Engineer: A tryptophan on a strand stands out at this site on the target, a DUF4440 domain-containing protein from Actinomycetes.

The target sequence is: MTAREEVVRHHRVIERWLSGEPGQEFAEFERAHADAFTLTGPDGRTLEREQVMRQVRDLRGAAPGLRIEIRDVRVVAESGPLLVAAYQEWQEGGARRSTVVFRRAGEELRWLHLQETWLNPPA

The starting minibinder is: MSEEDENYVTEEEFKEFLRVGSKFISKKQAEVFLKAFQKNPEIRESIGIKQIKTILRKYKEAKEGKTKLSEEDFKEDVKNALKLLLDIPF

Computed backbone of the complex, before any changes:
Amino acid sequence: MTAREEVVRHHRVIERWLSGEPGQEFAEFERAHADAFTLTGPDGRTLEREQVMRQVRDLRGAAPGLRIEIRDVRVVAESGPLLVAAYQEWQEGGARRSTVVFRRAGEELRWLHLQETWLNPPA
Amino acid sequence: MSEEDENYVTEEEFKEFLRVGSKFISKKQAEVFLKAFQKNPEIRESIGIKQIKTILRKYKEAKEGKTKLSEEDFKEDVKNALKLLLDIPF
Repeated sequence: MTAREEVVRHHRVIERWLSGEPGQEFAEFERAHADAFTLTGPDGRTLEREQVMRQVRDLRGAAPGLRIEIRDVRVVAESGPLLVAAYQEWQEGGARRSTVVFRRAGEELRWLHLQETWLNPPA
Repeated sequence: MSEEDENYVTEEEFKEFLRVGSKFISKKQAEVFLKAFQKNPEIRESIGIKQIKTILRKYKEAKEGKTKLSEEDFKEDVKNALKLLLDIPF
């Protein structure tokens, strides 16, 4: 599993869950994250894994028609079990630049830490 | 109603947002957002909440005759607020 493949795969899961597509299981989203997962959003707040899982679970179907395009996935560094990647997440009306720390787990990459910022912040 | 806390929205303010934006928010979508808001106190301080405060202020000023409210601009404001609520989890 490459970083590009995992970033794209994960955002397809998010897209299906938030759009309310039948058959998308929350466990597929949840299982992608390491036990120590944390997320720092564009507002500078950091959420723990439990907070992220609870919020996303409660938002099933909140965004009918949501489409997420992933751009410019680049491996920043690799060291032992850790891989750092950067990418852009594009949606209608907005985009983010994201940096993710992955932890390798066999053939899979687990999301350990995600930090995001606005690519083109509102004025 | 207090407008001083730009980073916090009460449940009553959130319900009002869903009401004034109802032309552009499906009933099903509004139900999902309301339940999520009620179950997740952290959402009250999300970035999308700032947009909600702005929308409520603009609506109030327009109803008081202090400004004009373009339906097209208001529609875009409501849609953007919803998008920002969804951008926070990831």

How do they meet?

Analyst: Binder L84 rests on that tryptophan, target W118, while the binder's second helix lies against target D58, L59 and A62. All structures and binding outcomes here are computed predictions, not measurements.

Engineer: Edited positions are always the binder's, and their contacts the target's. Step one is L to Y at position 86 and F to Y at position 90. L86 touches L59 and A63; F90 touches I14 and V56.

Analyst: The predicted effect is neutral, so the starting design remains the current lead. Y86 keeps only A63. Y90 enters a largely aromatic pocket and hydrogen-bonds to H10 and H33, without a net gain.

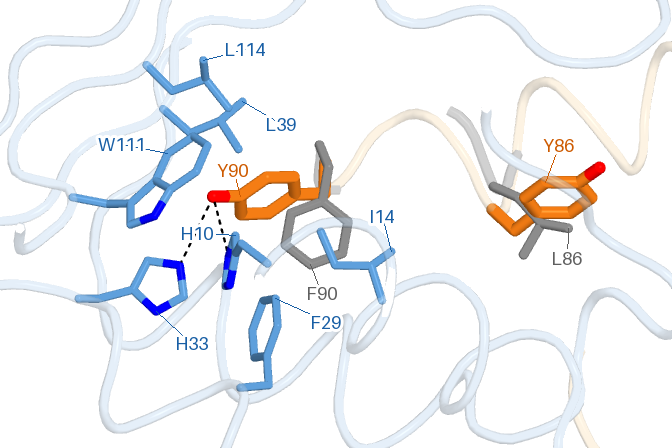
Tyrosines at binder positions 86 and 90 with target H10, I14 and H33, showing old side chains in gray, new ones in orange and target residues in blue. Here and below, any dashes link polar atoms that lie close in one sampled model; only those that persist from model to model count as bonds in the text.

Engineer: What about N to H at position 40 and E to K at position 45? N40 touches Q55 and hydrogen-bonds to D58; E45's backbone bonds to R45.

Analyst: The pair underperforms in silico and yields no reliable pose. Histidine may fit poorly, or lysine may repel R45.

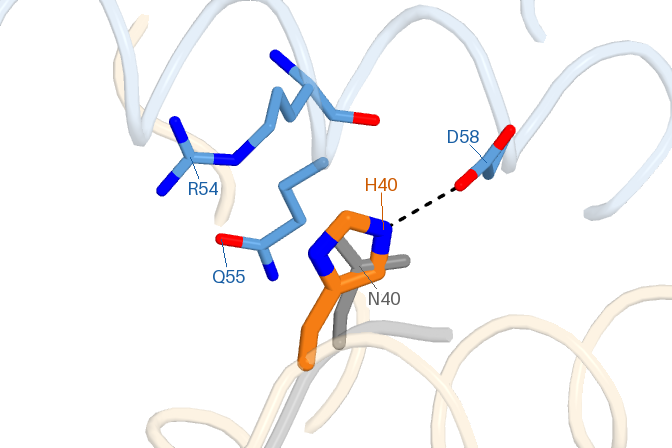
N to H at binder position 40, with target R54, Q55 and D58.

Engineer: Next come D to S at position 87 and I to S at position 88. D87 has a salt bridge and backbone bond to R96; I88 grazes L39, Q55 and R96.

Analyst: The predicted effect is positive, and both serines carry forward. S87 keeps the backbone bond without the salt bridge, and S88 only brushes L39 and L47. Small side chains may help this segment settle, though neither edit is isolated.

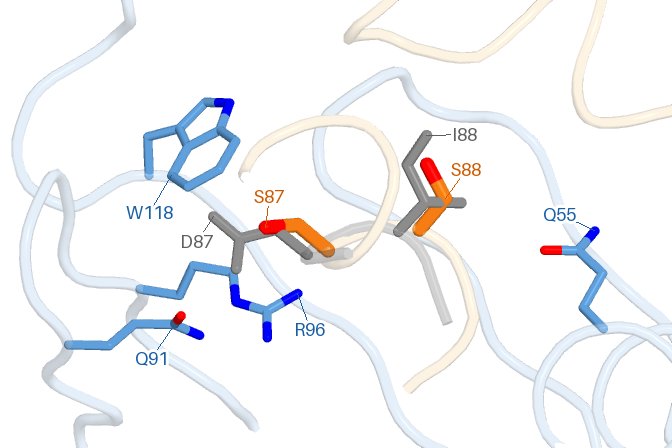
Serines at binder positions 87 and 88, with target Q55, Q91 and R96.

Engineer: And E to D at position 45 with F to Q at position 90? E45 now salt-bridges R45, and F90 rests against I14 and L18.

Analyst: This underperforms the current lead in silico. D45 loses the salt bridge, and Q90 trades its hydrophobic partners for E89 and R96. Shorter reach or lost burial could be responsible.

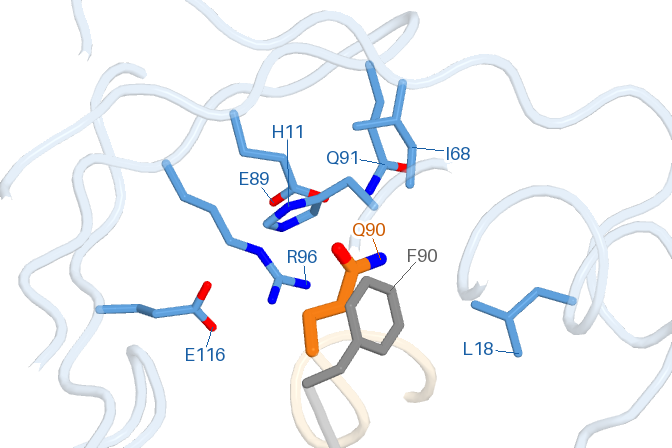
F to Q at binder position 90, with target L18, E89 and R96.

Engineer: Consider N to M at position 40 and S to Y at position 46. N40 hydrogen-bonds to R54, D58 and Q55's backbone; S46 skims D43.

Analyst: The predicted effect is strongly negative, with no dependable placement. Methionine cannot replace the amide's hydrogen bonds, though tyrosine's bulk may contribute.

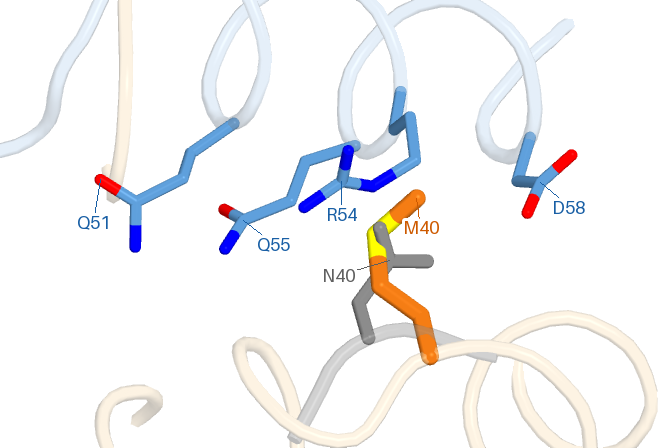
N to M at binder position 40, with target R54, Q55 and D58.

Engineer: How about S to P at position 88 and F to Y at position 90? S88 lightly contacts L39 and L47, while F90 meets I14, L18 and R96.

Analyst: Together they underperform in silico. P88 touches L18, and Y90 enters the aromatic pocket again. Proline may constrain the backbone awkwardly, but the contacts don't settle it.

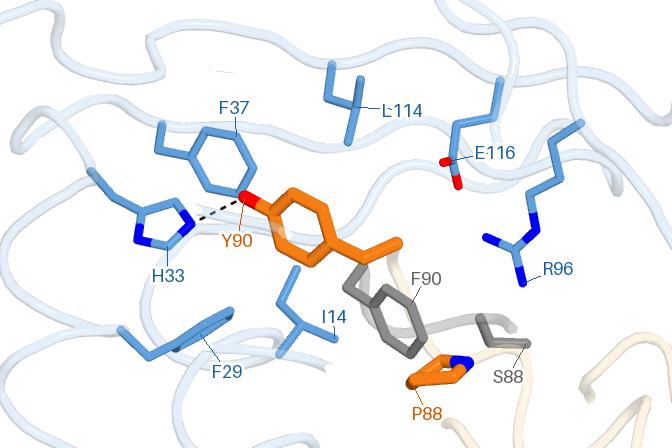
P88 and Y90 of the binder, with target I14, F29, H33 and R96.

Engineer: Now E to Q at position 42 and K to Y at position 83. E42 touches L47, Q51 and Q55 and salt-bridges R54; K83 bonds to E92's backbone.

Analyst: The combination outperforms in silico and becomes the current lead. Q42 hydrogen-bonds to Q55 and target Q51's backbone. Y83 spreads over Q91, G93, G94, W118 and P122, and binder K79 gains a salt bridge with target E92. Either the amide's bonds or the ring's broad surface could help.

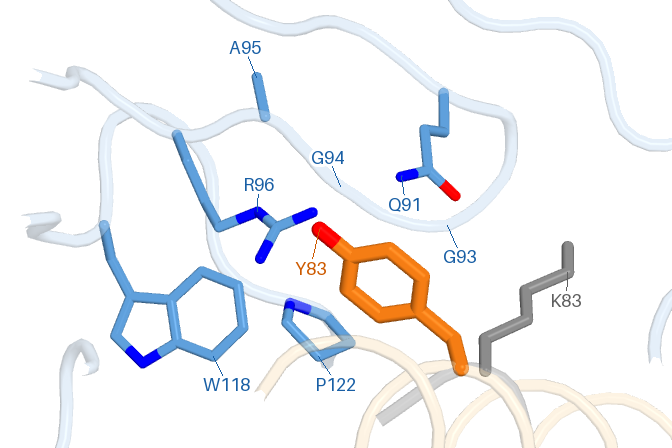
K to Y at binder position 83, with target Q91, G93, W118 and P122.

Engineer: What does F to Y at position 90 do alone? F90 currently contacts I14, L18, I68 and E89.

Analyst: Performance is essentially unchanged in silico, so phenylalanine stays. Y90 again bonds to H10 and H33 but leaves L18. Burying its hydroxyl may cost as much as the new contacts return.

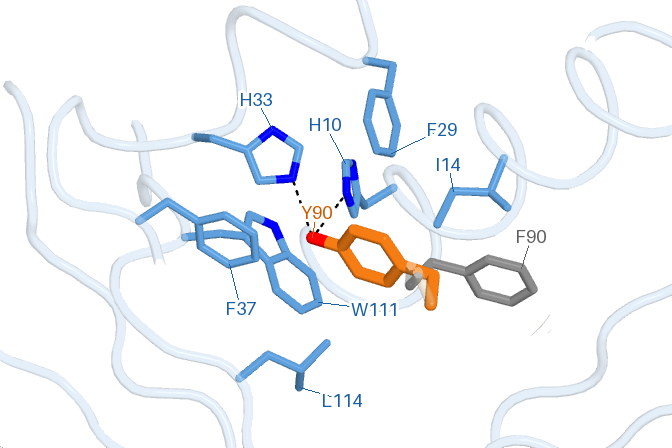
F to Y at binder position 90, with target H10, I14, F29 and H33.

Engineer: Take I to V at position 47 and Y to K at position 83. I47 lies against D43 and W118; Y83 covers the patch from Q91 to G94, plus W118 and P122.

Analyst: Here the predicted effect is negative. V47 retains both partners, whereas K83 falls back to E92 alone. Losing the ring's coverage is the likelier cause.

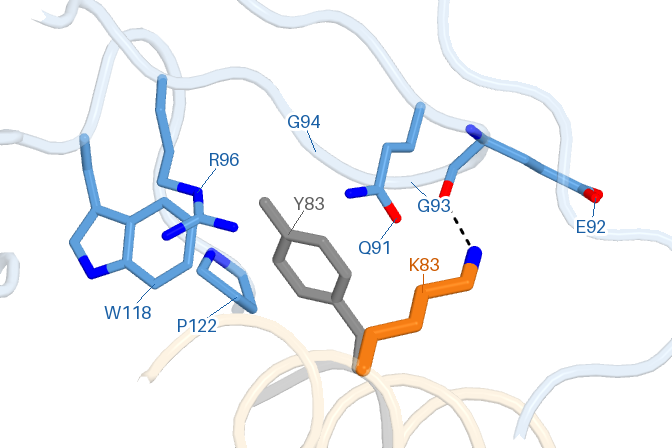
Y to K at binder position 83, with target E92, W118 and P122.

Engineer: Then N to S at position 40 and S to N at position 87? N40 links R54, Q55 and D58, and S87's backbone bonds to R96.

Analyst: That underperforms badly in silico, leaving the pose uncertain. Serine may be too short to span those partners, though N87 could also interfere.

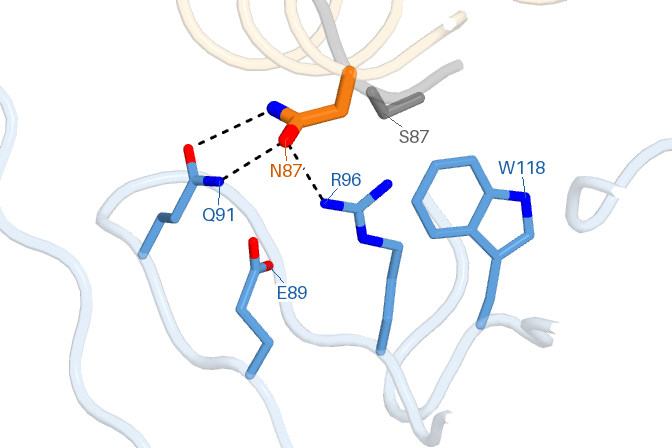
S to N at binder position 87, with target Q91, R96 and W118.

Engineer: What of Q to Y at position 42 and S to Y at position 88? Q42 touches L47 and bonds to target Q51 and Q55; S88 has only glancing contact with L39 and L47.

Analyst: A large negative effect is predicted. Y42 just leans on target Q51, and Y88 meets D43 and L47. Binder A36 loses L59, and binder N40 its bond to Q55, suggesting the rings disturb the fit along this target helix.

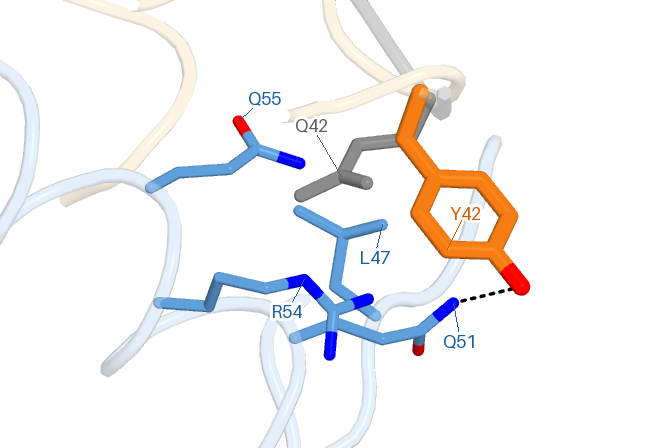
Q to Y at binder position 42, with target L47, Q51 and Q55.

Engineer: Suppose A to S at position 36 accompanies Q to Y at position 42. A36 sits against D58 and L59, and Q42 has the same partners as before.

Analyst: It underperforms by a wide margin in silico, with no trustworthy pose. Y42 is common to both setbacks, which casts suspicion on it without clearing S36.

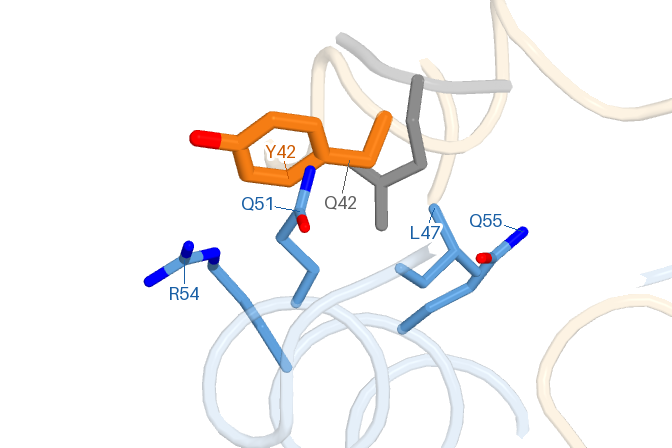
Q to Y at binder position 42, with target L47, Q51, R54 and Q55.

Engineer: Next, V to T at position 32 and K to R at position 39. V32 contacts L59 and A62; K39 lies against D58.

Analyst: These outperform the current lead in silico, and both are kept. T32 preserves valine's branched shape and contacts, while R39 adds a salt bridge with D58. That bridge plausibly helps, though the edits arrive together.

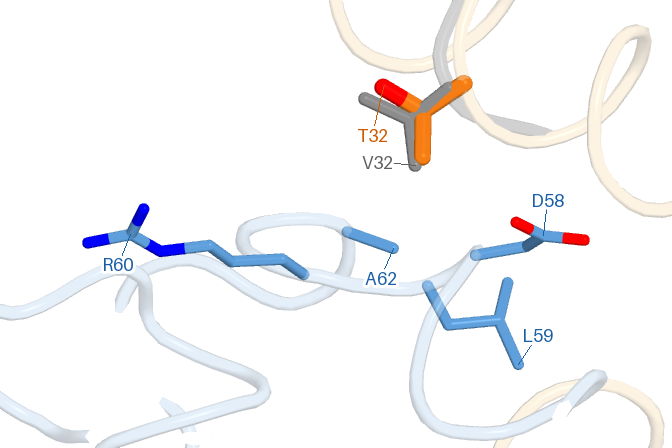
V to T at binder position 32, with target D58, L59 and A62.

Engineer: And N to M at position 40 with Q to V at position 51? N40 still bonds to Q55 and D58; binder Q51 has no consistent contact.

Analyst: The predicted effect is sharply negative, and no clear pose emerges. Every replacement of N40 has coincided with that uncertainty, suggesting its amide anchors the interface, although each had an accompanying edit.

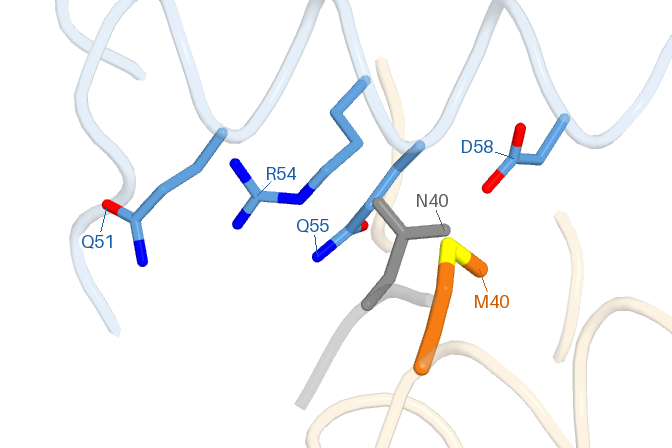
N to M at binder position 40, with target Q51, R54, Q55 and D58.

Engineer: What about L to A at position 86 by itself? L86 touches L59, A62 and A63.

Analyst: Alanine outperforms in silico and joins the current lead. A86 contacts L18, binder Y83 reaches A63, binder S87 gains a hydrogen bond to R96, and binder Q51 meets P122, although binder F90 loses E89. The smaller side chain probably lets this helix reseat.

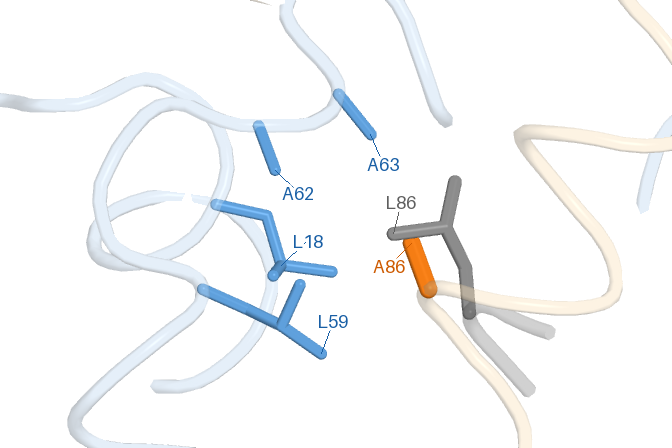
L to A at binder position 86, with target L18, L59, A62 and A63.

Engineer: Now I to K at position 43 and E to A at position 45. I43 rests on Q55, and E45 salt-bridges R45.

Analyst: The variant underperforms heavily in silico. K43 still touches Q55, but A45 cannot form the salt bridge, and binder N40 and Q42 lose hydrogen bonds to Q55. Either edit could be unsettling that polar network.

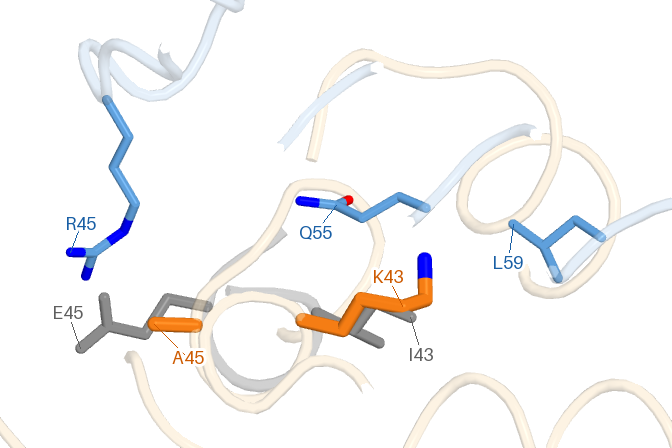
K43 and A45 of the binder, with target R45, Q55 and L59.

Engineer: Which design comes out best, and what does this target want?

Analyst: The lead that gained A86 far outperforms the start in silico, with a confidently modelled interface. It carries T32, R39, Q42, Y83, A86, S87 and S88.

Its sequence is: MSEEDENYVTEEEFKEFLRVGSKFISKKQAETFLKAFQRNPQIRESIGIKQIKTILRKYKEAKEGKTKLSEEDFKEDVKNALYLLASSPF

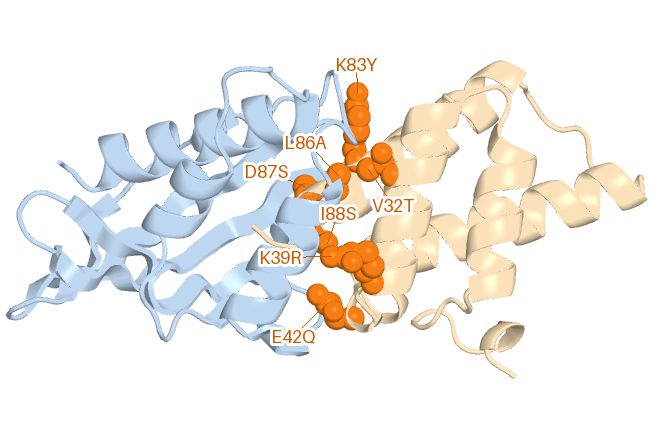
The final complex, with the target pale blue, the binder pale orange and side chains that differ from the start as orange spheres.

Analyst: The predictions favor binder amides N40 and Q42 against the target's Q51-to-D58 stretch, flanked by binder R39 pairing with target D58 and binder E45 with target R45. Binder T32, F33 and A36 cover target L59, while binder I47 and L84 cover target W118.

They also favor a ring at binder position 83, finally against target A63, P64 and L66, small side chains at 86 through 88, and an aromatic at 90 beside target I14. They disfavor replacing binder N40 or E45, tyrosine at 42, and proline or tyrosine at 88, though those warnings all rest on paired edits.